# Fitting a minibinder to a HicA family toxin

The target is an addiction module toxin of the HicA family from the Patescibacteria group, and the sequence used here may be just one domain of the protein.

Target sequence: MPKLPVVSARKLIKVLRKKGFELDHSTGSHHIFRHPLTKLRASVPIHHGKDLGRGLTLAILKDAKITPKEFVTLL

The starting design was a minibinder of 94 residues: MKELERHKERVIEFLRRRGVRVSSKSDVFVEEDPDDPNDSMYFVNIVLPGASERDAERASKLAVRELPQFPPPAEFLSELGLPGNELMLQVQAQ

Here is the predicted structure of the unmutated complex.
């Protein structure tokens, strides 16, 4: 399994969109993405100028059912 | 950025017409991608004074679902002067 890079919220959101997720709403800094067919949800915190930690990135990918391999391929 | 400010004003007007109080602290900002500055993320940040988190969630859902810019089509982004960039909506209760 490739090592998961430290990424910006922008890059994570691009992968979510490539997988068919769409913005559903926000609550403060947390942006909720939802897949219209599978109904899966992912909550992405966006803080200006900050990368996501690897642990948080993995948790978001797990919620979206995106494997780390798929994520790295789609970057 | 002038087009994004105008879009913020449209979002504010939309919400106000539906009875939502919107603070003058609402703003626009950009999150630049250091690896690709042409692929930046742009925000309309809406601040709701005295609102609950549930009210902010409702306002966010209303704007995303009824304003045609979420997810923004490429032609809409071009009209805002943001071709190829990501436009996000953020709604905060205060």
């Amino acid at each position: 399994m490739p090592k998961l890079p430290v990424v910006s919220a922008r890059k994570l959101i691009k992968v979510l969109r490539k997988k068919g997720f769409e913005l559903d709403h926000s609550t403060g800094s947390h942006h909720i993405f939802r897949h219209p067919l599978t109904k899966l949800r992912a909550s992405v915190p966006i803080h200006h100028g900050k990368d996501l930690g690897r642990g948080l990135t993995l948790a978001i990918l797990k919620d979206a059912k995106i494997t780390p391999k798929e994520f790295v391929t789609l970057l | 950025m002038k087009e994004l400010e105008r879009h913020k004003e449209r979002v504010i007007e939309f919400l106000r017409r539906r009875g939502v109080r919107v603070s003058s602290k609402s703003d626009v900002f950009v999150e630049e991608d250091p690896d690709d500055p042409n692929d930046s993320m742009y925000f309309v940040n809406i601040v709701l004074p005295g609102a609950s988190e549930r009210d902010a969630e409702r306002a966010s859902k209303l704007a995303v679902r009824e304003l045609p810019q979420f997810p923004p089509p490429a032609e809409f982004l071009s009209e805002l002067g943001l071709p190829g960039n990501e436009l996000m909506l953020q709604v905060q209760a205060q």

The site on the toxin spans a positively charged helix bearing Arg10, Lys14 and Arg17, a strand running from Glu22 to Thr27, neighbouring strand residues His31 and Phe33, and a loop containing Ile46 and His48.

A script chose one mutation per round and applied it to the baseline, meaning the best design up to that point. All structures and changes in binding were computed, and none was checked by experiment.

## Along the toxin's strand

Round 1 put alanine in place of Ser60, in the binder's second helix. The serine lay against the toxin's His25 and hydrogen-bonded to Ser26, including its backbone. The mutation was predicted to diminish binding and was dropped. No reliable bound arrangement emerged, but alanine lacks serine's hydroxyl, which probably helped anchor the helix to the toxin's strand.

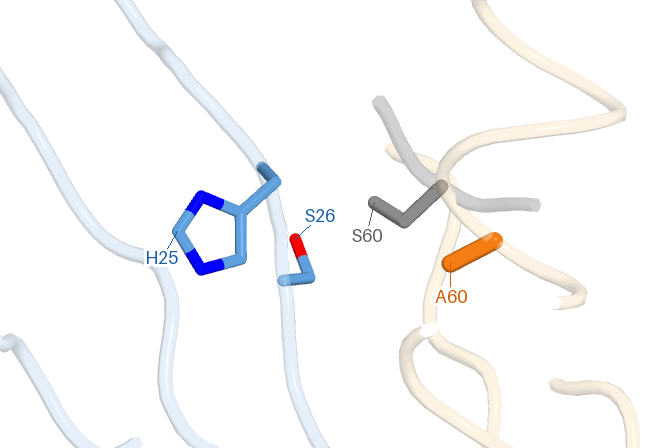
Alanine in place of Ser60 near the toxin's His25 and Ser26, with the old side chain gray, the new one orange and target residues blue. Each close-up shows one of several predicted models, with close polar atoms joined by dashes; the description keeps to bonds found in a majority of the models.

Round 2 tried proline in place of Leu89, in the binder's third strand, whose backbone hydrogen-bonded to the toxin's Ser26. Computed binding held level, so leucine stayed. Proline, which has no backbone NH, lost that bond and only grazed the toxin's Leu23, Ser26 and His31. Elsewhere, binder Met41 left the toxin's Ile46, while binder Asp33 gained a salt bridge to Lys11 that may have compensated.

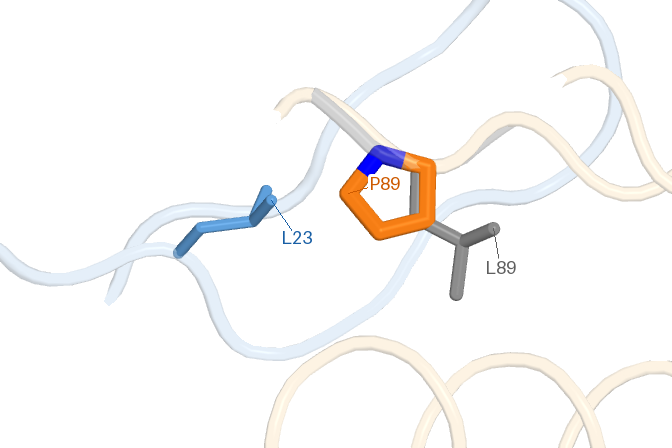
Proline in place of Leu89, with the toxin's Leu23.

In round 3, leucine went in place of Lys61, a second-helix residue resting on the toxin's His25. This was expected to hurt, and the baseline was kept. The complex could not be modelled with confidence, so the cause is uncertain. A flexible lysine may suit this polar spot better than a branched hydrocarbon, especially with the toxin's acidic Asp24 nearby.

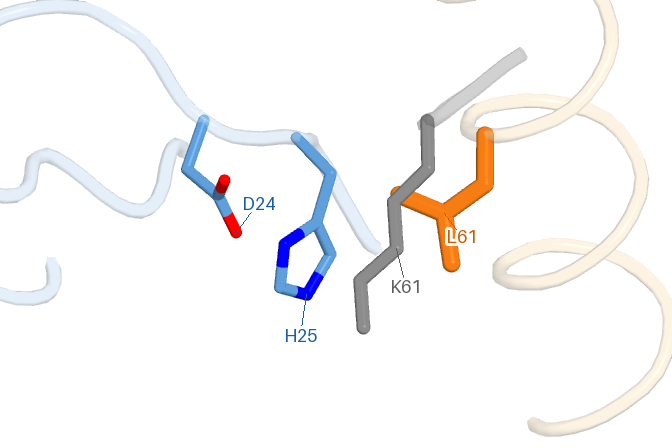
Leucine in place of Lys61, with the toxin's Asp24 and His25.

Round 4 placed threonine where the binder's third strand had Gln92, which just brushed the toxin's Gly28. The score was essentially unmoved, and glutamine remained. Threonine made the same faint contact, suggesting that this position contributes little. As in round 2, the binder gained the Asp33 salt bridge and lost the contact between its Met41 and the toxin's Ile46.

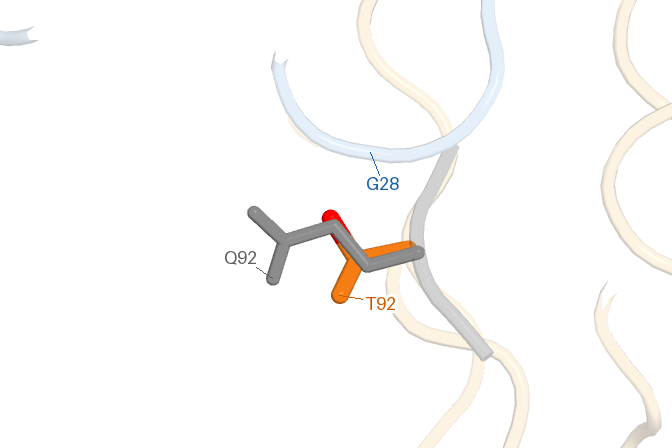
Threonine in place of Gln92, with the toxin's Gly28.

## Facing the charged helix

Round 5 brought valine in place of Glu86, a third-strand residue that leaned on the toxin's Arg10 and formed salt bridges with Arg10 and Arg17. The change was predicted to be tolerated, without gain, and was not adopted. Valine gave up the salt bridges and settled against the toxin's Lys14. Exposed charge pairs compete with water, which may explain why they were dispensable.

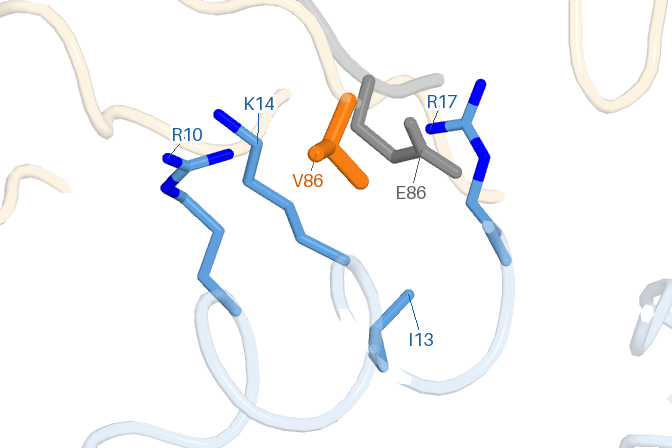
Valine in place of Glu86, with the toxin's Arg10, Ile13, Lys14 and Arg17.

Next door, the binder's loop residue Asn85 had only a glancing contact with the toxin's Arg10. Round 6 put serine in its place. Computed binding stayed about where it was, as did the baseline. The shorter serine made no lasting contact with the toxin, and apparently there had been little to lose.

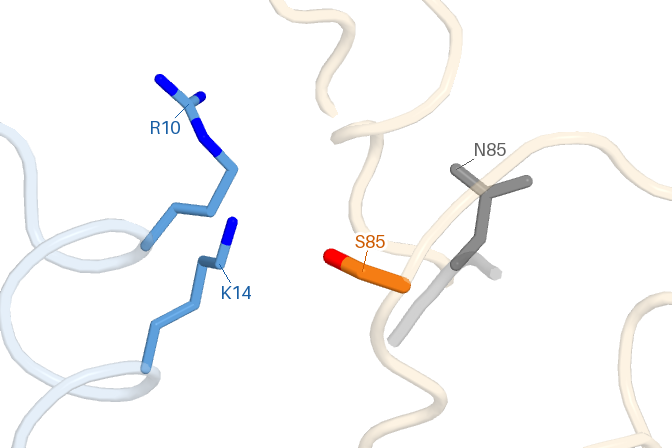
Serine in place of Asn85, with the toxin's Arg10 and Lys14.

Round 7 tested lysine in place of the same Asn85, at the fringe of the toxin's Arg10. It was neither superior nor inferior by the score, so asparagine stayed. Lysine also merely skimmed Arg10, while binder Asp33 picked up a hydrogen bond to the toxin's Ser8 and a salt bridge to Lys11. Position 85 seems too peripheral for even a positive charge to matter much.

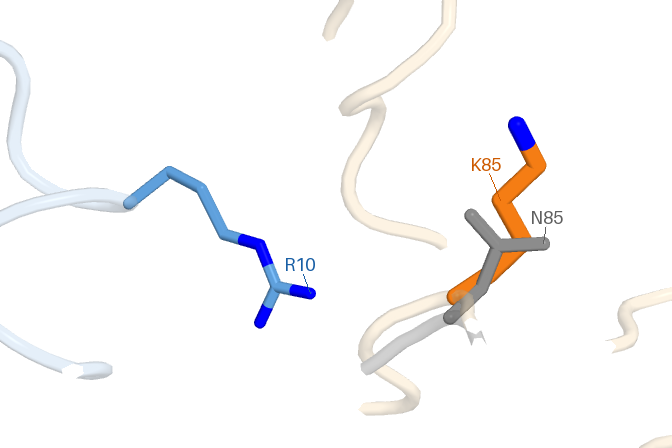
Lysine in place of Asn85, with the toxin's Arg10.

Round 8 introduced methionine in place of Glu86, the binder's salt-bridge partner for Arg10 and Arg17. No real change in binding was predicted, and glutamate was retained. Methionine stretched across the toxin's Arg10, Ile13, Lys14 and Arg17, although binder Val91 lost its backbone bond to the toxin's Gly28. Arginine and lysine have hydrocarbon stems, so nonpolar contact plausibly stood in for charge pairing.

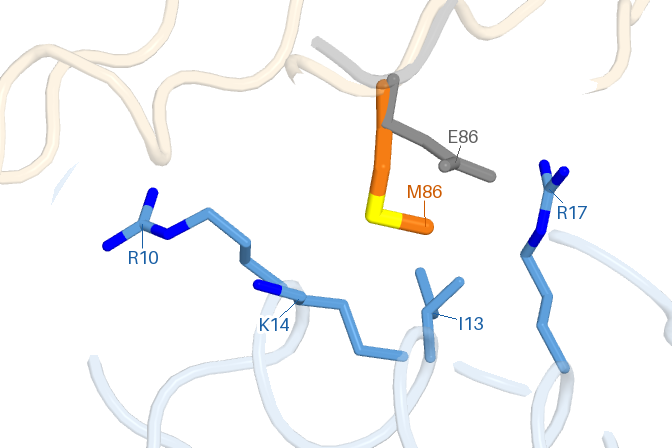
Methionine in place of Glu86, with the toxin's Arg10, Ile13, Lys14 and Arg17.

Aspartate in place of Ser40, a binder loop residue that lightly touched the toxin's Arg10, was the mutation in round 9. It was expected to make little difference and was left behind. The aspartate found no stable partner on the toxin. A negative charge suits this helix in principle, but it was probably too distant to count.

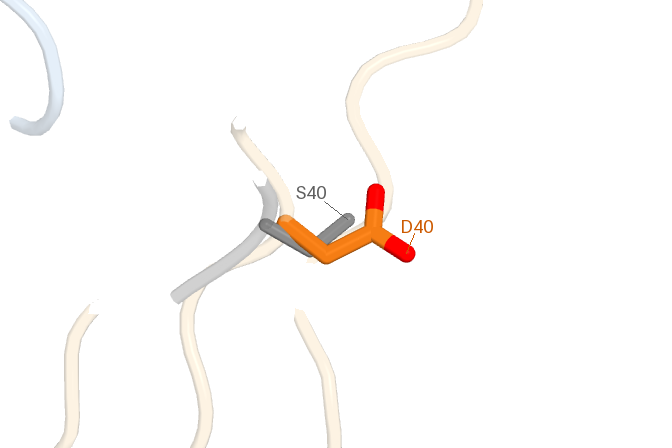
Aspartate in place of Ser40, with no toxin residue close enough to be drawn.

## The binder's second helix

Round 10 put methionine in place of Val64, which sat against the toxin's Leu23. The two designs were comparable by the score, and valine stayed. Methionine kept Leu23 and reached the toxin's Asp24, but binder Ser60 no longer lay against His25. The gain and the loss may have cancelled.

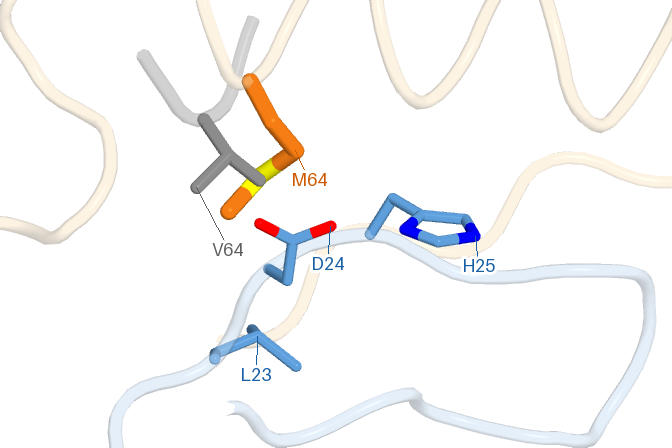
Methionine in place of Val64, with the toxin's Leu23, Asp24 and His25.

Round 11 set valine in place of Ala56, whose methyl group hardly reached the toxin's Ser26. The mutation was predicted to boost binding, and this design became the baseline. Valine nestled against the toxin's Thr27. Its extra carbons likely filled space that alanine left open, with threonine's methyl group offering a suitable nonpolar partner.

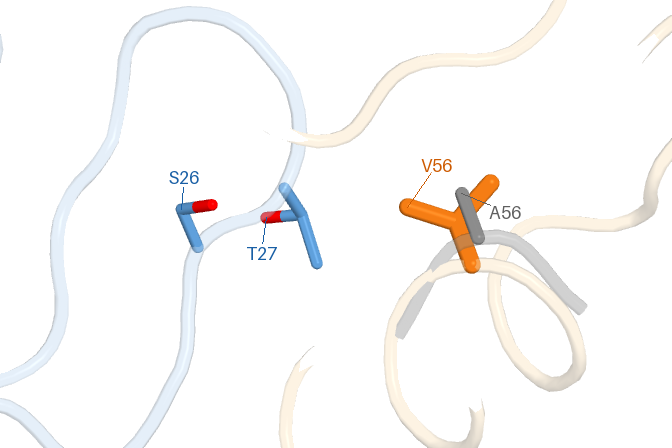
Valine in place of Ala56, with the toxin's Ser26 and Thr27.

With Val56 now present, round 12 again tried alanine in place of Ser60, which still contacted the toxin's His25 and hydrogen-bonded to the backbone of Ser26. Computed binding went down sharply, and serine was kept. Once more, no dependable pose was found. The added nonpolar contact one helical turn away apparently could not substitute for the hydroxyl.

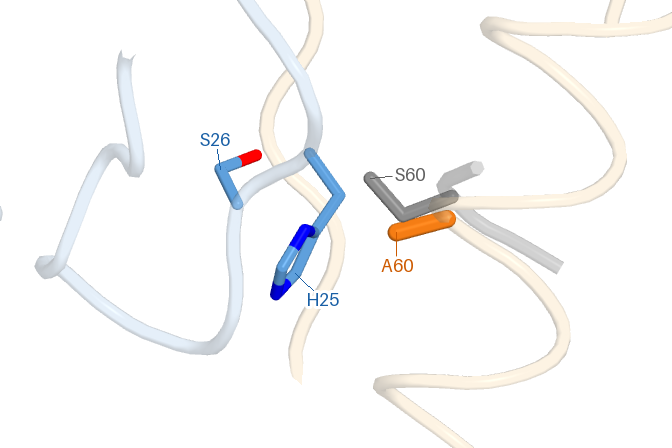
Alanine in place of Ser60, with the toxin's His25 and Ser26.

## The His48 loop and the Arg17 edge

Round 13 used aspartate in place of Glu31, in the binder's first strand. The glutamate lay against the toxin's His48 and hydrogen-bonded to both His48 and the backbone of Gly49. The shortening was predicted to be neutral and was not carried forward. Aspartate lost the hydrogen bond to His48 but kept the other contacts, which seem to have been enough.

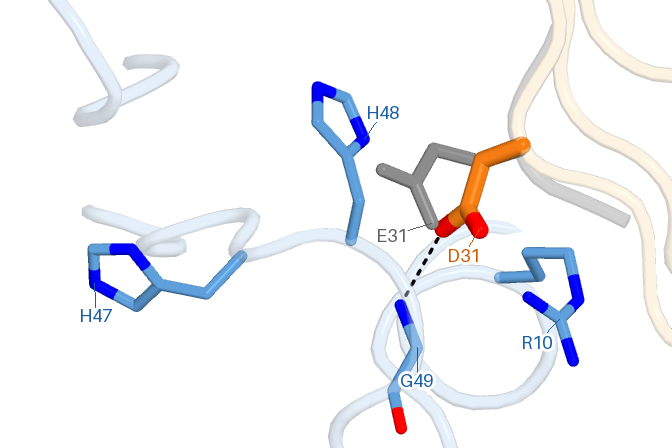
Aspartate in place of Glu31, with the toxin's Arg10, His47, His48 and Gly49.

In round 14, alanine went in place of Pro71, a binder loop residue in marginal contact with the toxin's Arg17. Computed binding went up, and Ala71 joined Val56 in the baseline. Alanine itself made no persistent contact, but binder Pro73 now rested against Arg17. The benefit was probably indirect: removing a rigid proline may have let the loop settle closer to the toxin.

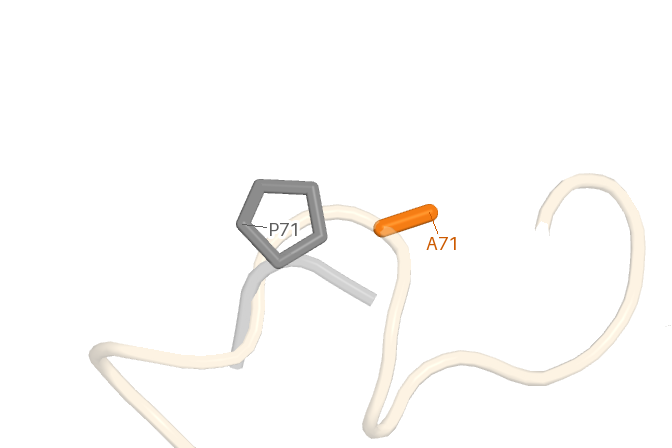
Alanine in place of Pro71, with the old binder laid onto the new pose and no toxin residue close enough to be drawn.

Round 15 tried tyrosine in place of Phe43, a second-strand residue whose ring met the toxin's Ile46. The design was inferior by the score, so phenylalanine stayed. Tyrosine contacted the toxin's His48 instead, and other contacts shifted. Binder Glu86 moved from the toxin's Ile13 and Arg17 toward Lys14, binder Asp33 met Arg10, and binder Ser60 traded a hydrogen bond to Ser26 for simple contact. The added hydroxyl may have fitted poorly beside the hydrophobic Ile46 and nudged the interface out of position.

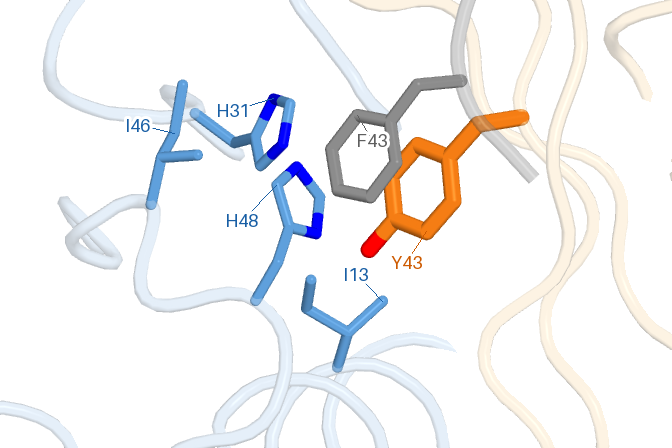
Tyrosine in place of Phe43, with the toxin's Ile13, His31, Ile46 and His48.

Round 16 put asparagine in place of Pro72, a binder loop residue with no regular contact with the toxin. This was predicted to be advantageous, and the baseline now carried Val56, Ala71 and Asn72. Asparagine only brushed the toxin's Arg17 and Glu22, while binder Glu86 stopped lying against Arg17 and binder Met88 left Leu23. Those changes do not explain the gain. Greater loop freedom is one possibility, since the backbone of binder Ala71 hydrogen-bonded to the toxin's Arg17 and Leu23 in this design.

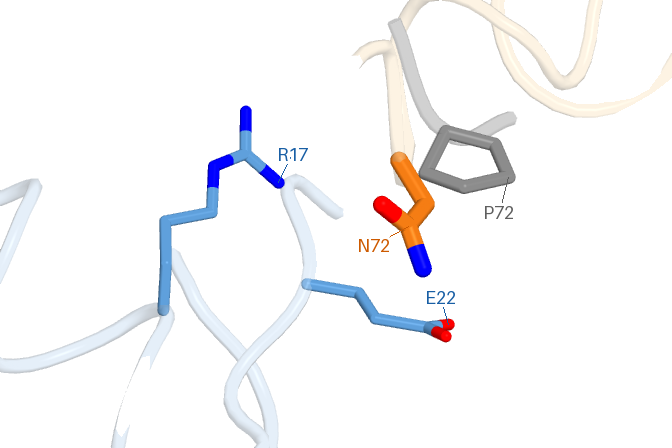
Asparagine in place of Pro72, with the toxin's Arg17 and Glu22.

## The binder's third strand

Round 17 installed arginine in place of Glu86, which by then touched the toxin's Ile13 and formed a salt bridge with Arg17. The mutation was predicted to be severely damaging and was discarded. It yielded no trustworthy model of the complex. Because valine and methionine had been tolerated here in the starting design, the likely problem was a bulky positive group facing a positive helix, more than the missing salt bridge.

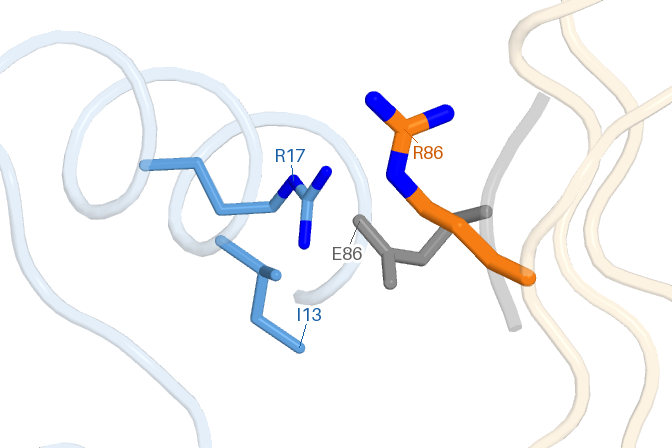
Arginine in place of Glu86, with the toxin's Ile13 and Arg17.

Round 18 put aspartate in place of Gln90, which lay against the toxin's Gly28 and His31. Computed binding fell steeply, and glutamine was kept. Aspartate hydrogen-bonded to His31 and binder Met88 regained the toxin's Leu23, but the snug fit against Gly28 and His31 was gone. A shorter, charged side chain probably covered this surface less well and was costlier to take out of water.

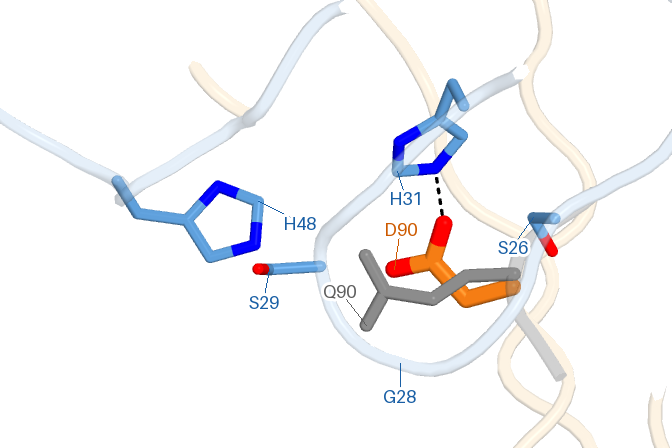
Aspartate in place of Gln90, with the toxin's Ser26, Gly28, Ser29, His31 and His48.

## The complex as a whole

The best design was the one from round 16, carrying valine in place of Ala56, alanine in place of Pro71 and asparagine in place of Pro72. It was far superior to the start by the score, and its interface was predicted with confidence.

Final sequence: MKELERHKERVIEFLRRRGVRVSSKSDVFVEEDPDDPNDSMYFVNIVLPGASERDVERASKLAVRELPQFANPAEFLSELGLPGNELMLQVQAQ

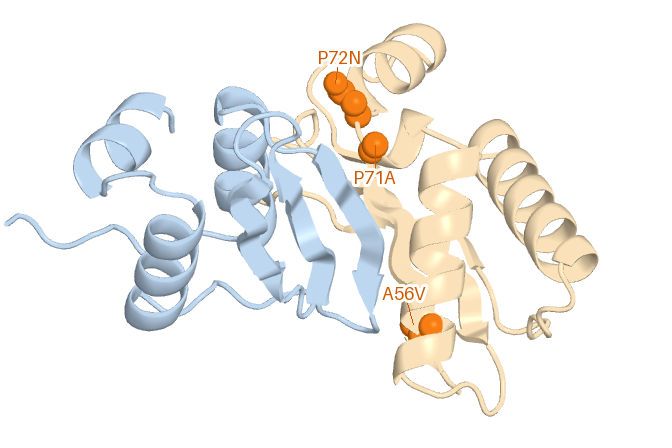
The final complex, with the toxin pale blue, the binder pale orange and the side chains that differ from the start as orange spheres.

## What this toxin wants from a binder

The predictions favor a binder that grips the toxin's strand around Ser26. In the final model, binder Leu89 and Val91 made backbone hydrogen bonds there, and the second helix supplied side chains. That helix did best with a small hydroxyl at position 60, lysine rather than leucine at 61 beside the toxin's His25, and a compact hydrophobic residue such as valine at 56 against Thr27.

On the binder's sheet, the models prefer phenylalanine to tyrosine at 43, beside the toxin's Ile46, and glutamine to aspartate at 90, over Gly28 and His31. Binder Met41 and Met88 added nonpolar contacts, and Asp39 paired with the toxin's Arg10 and Lys14, though none of these was varied. Binder position 86 accepted an acidic or a nonpolar side chain, while positions 31, 40, 64, 85 and 92 tolerated the substitutions tried. Near the toxin's Arg17, alanine and asparagine were favored over the binder's prolines at 71 and 72.

Above all, the predictions argue against removing the binder's Ser60 hydroxyl, putting a short acidic residue at 90, or pointing an arginine from position 86 at the toxin's positive helix.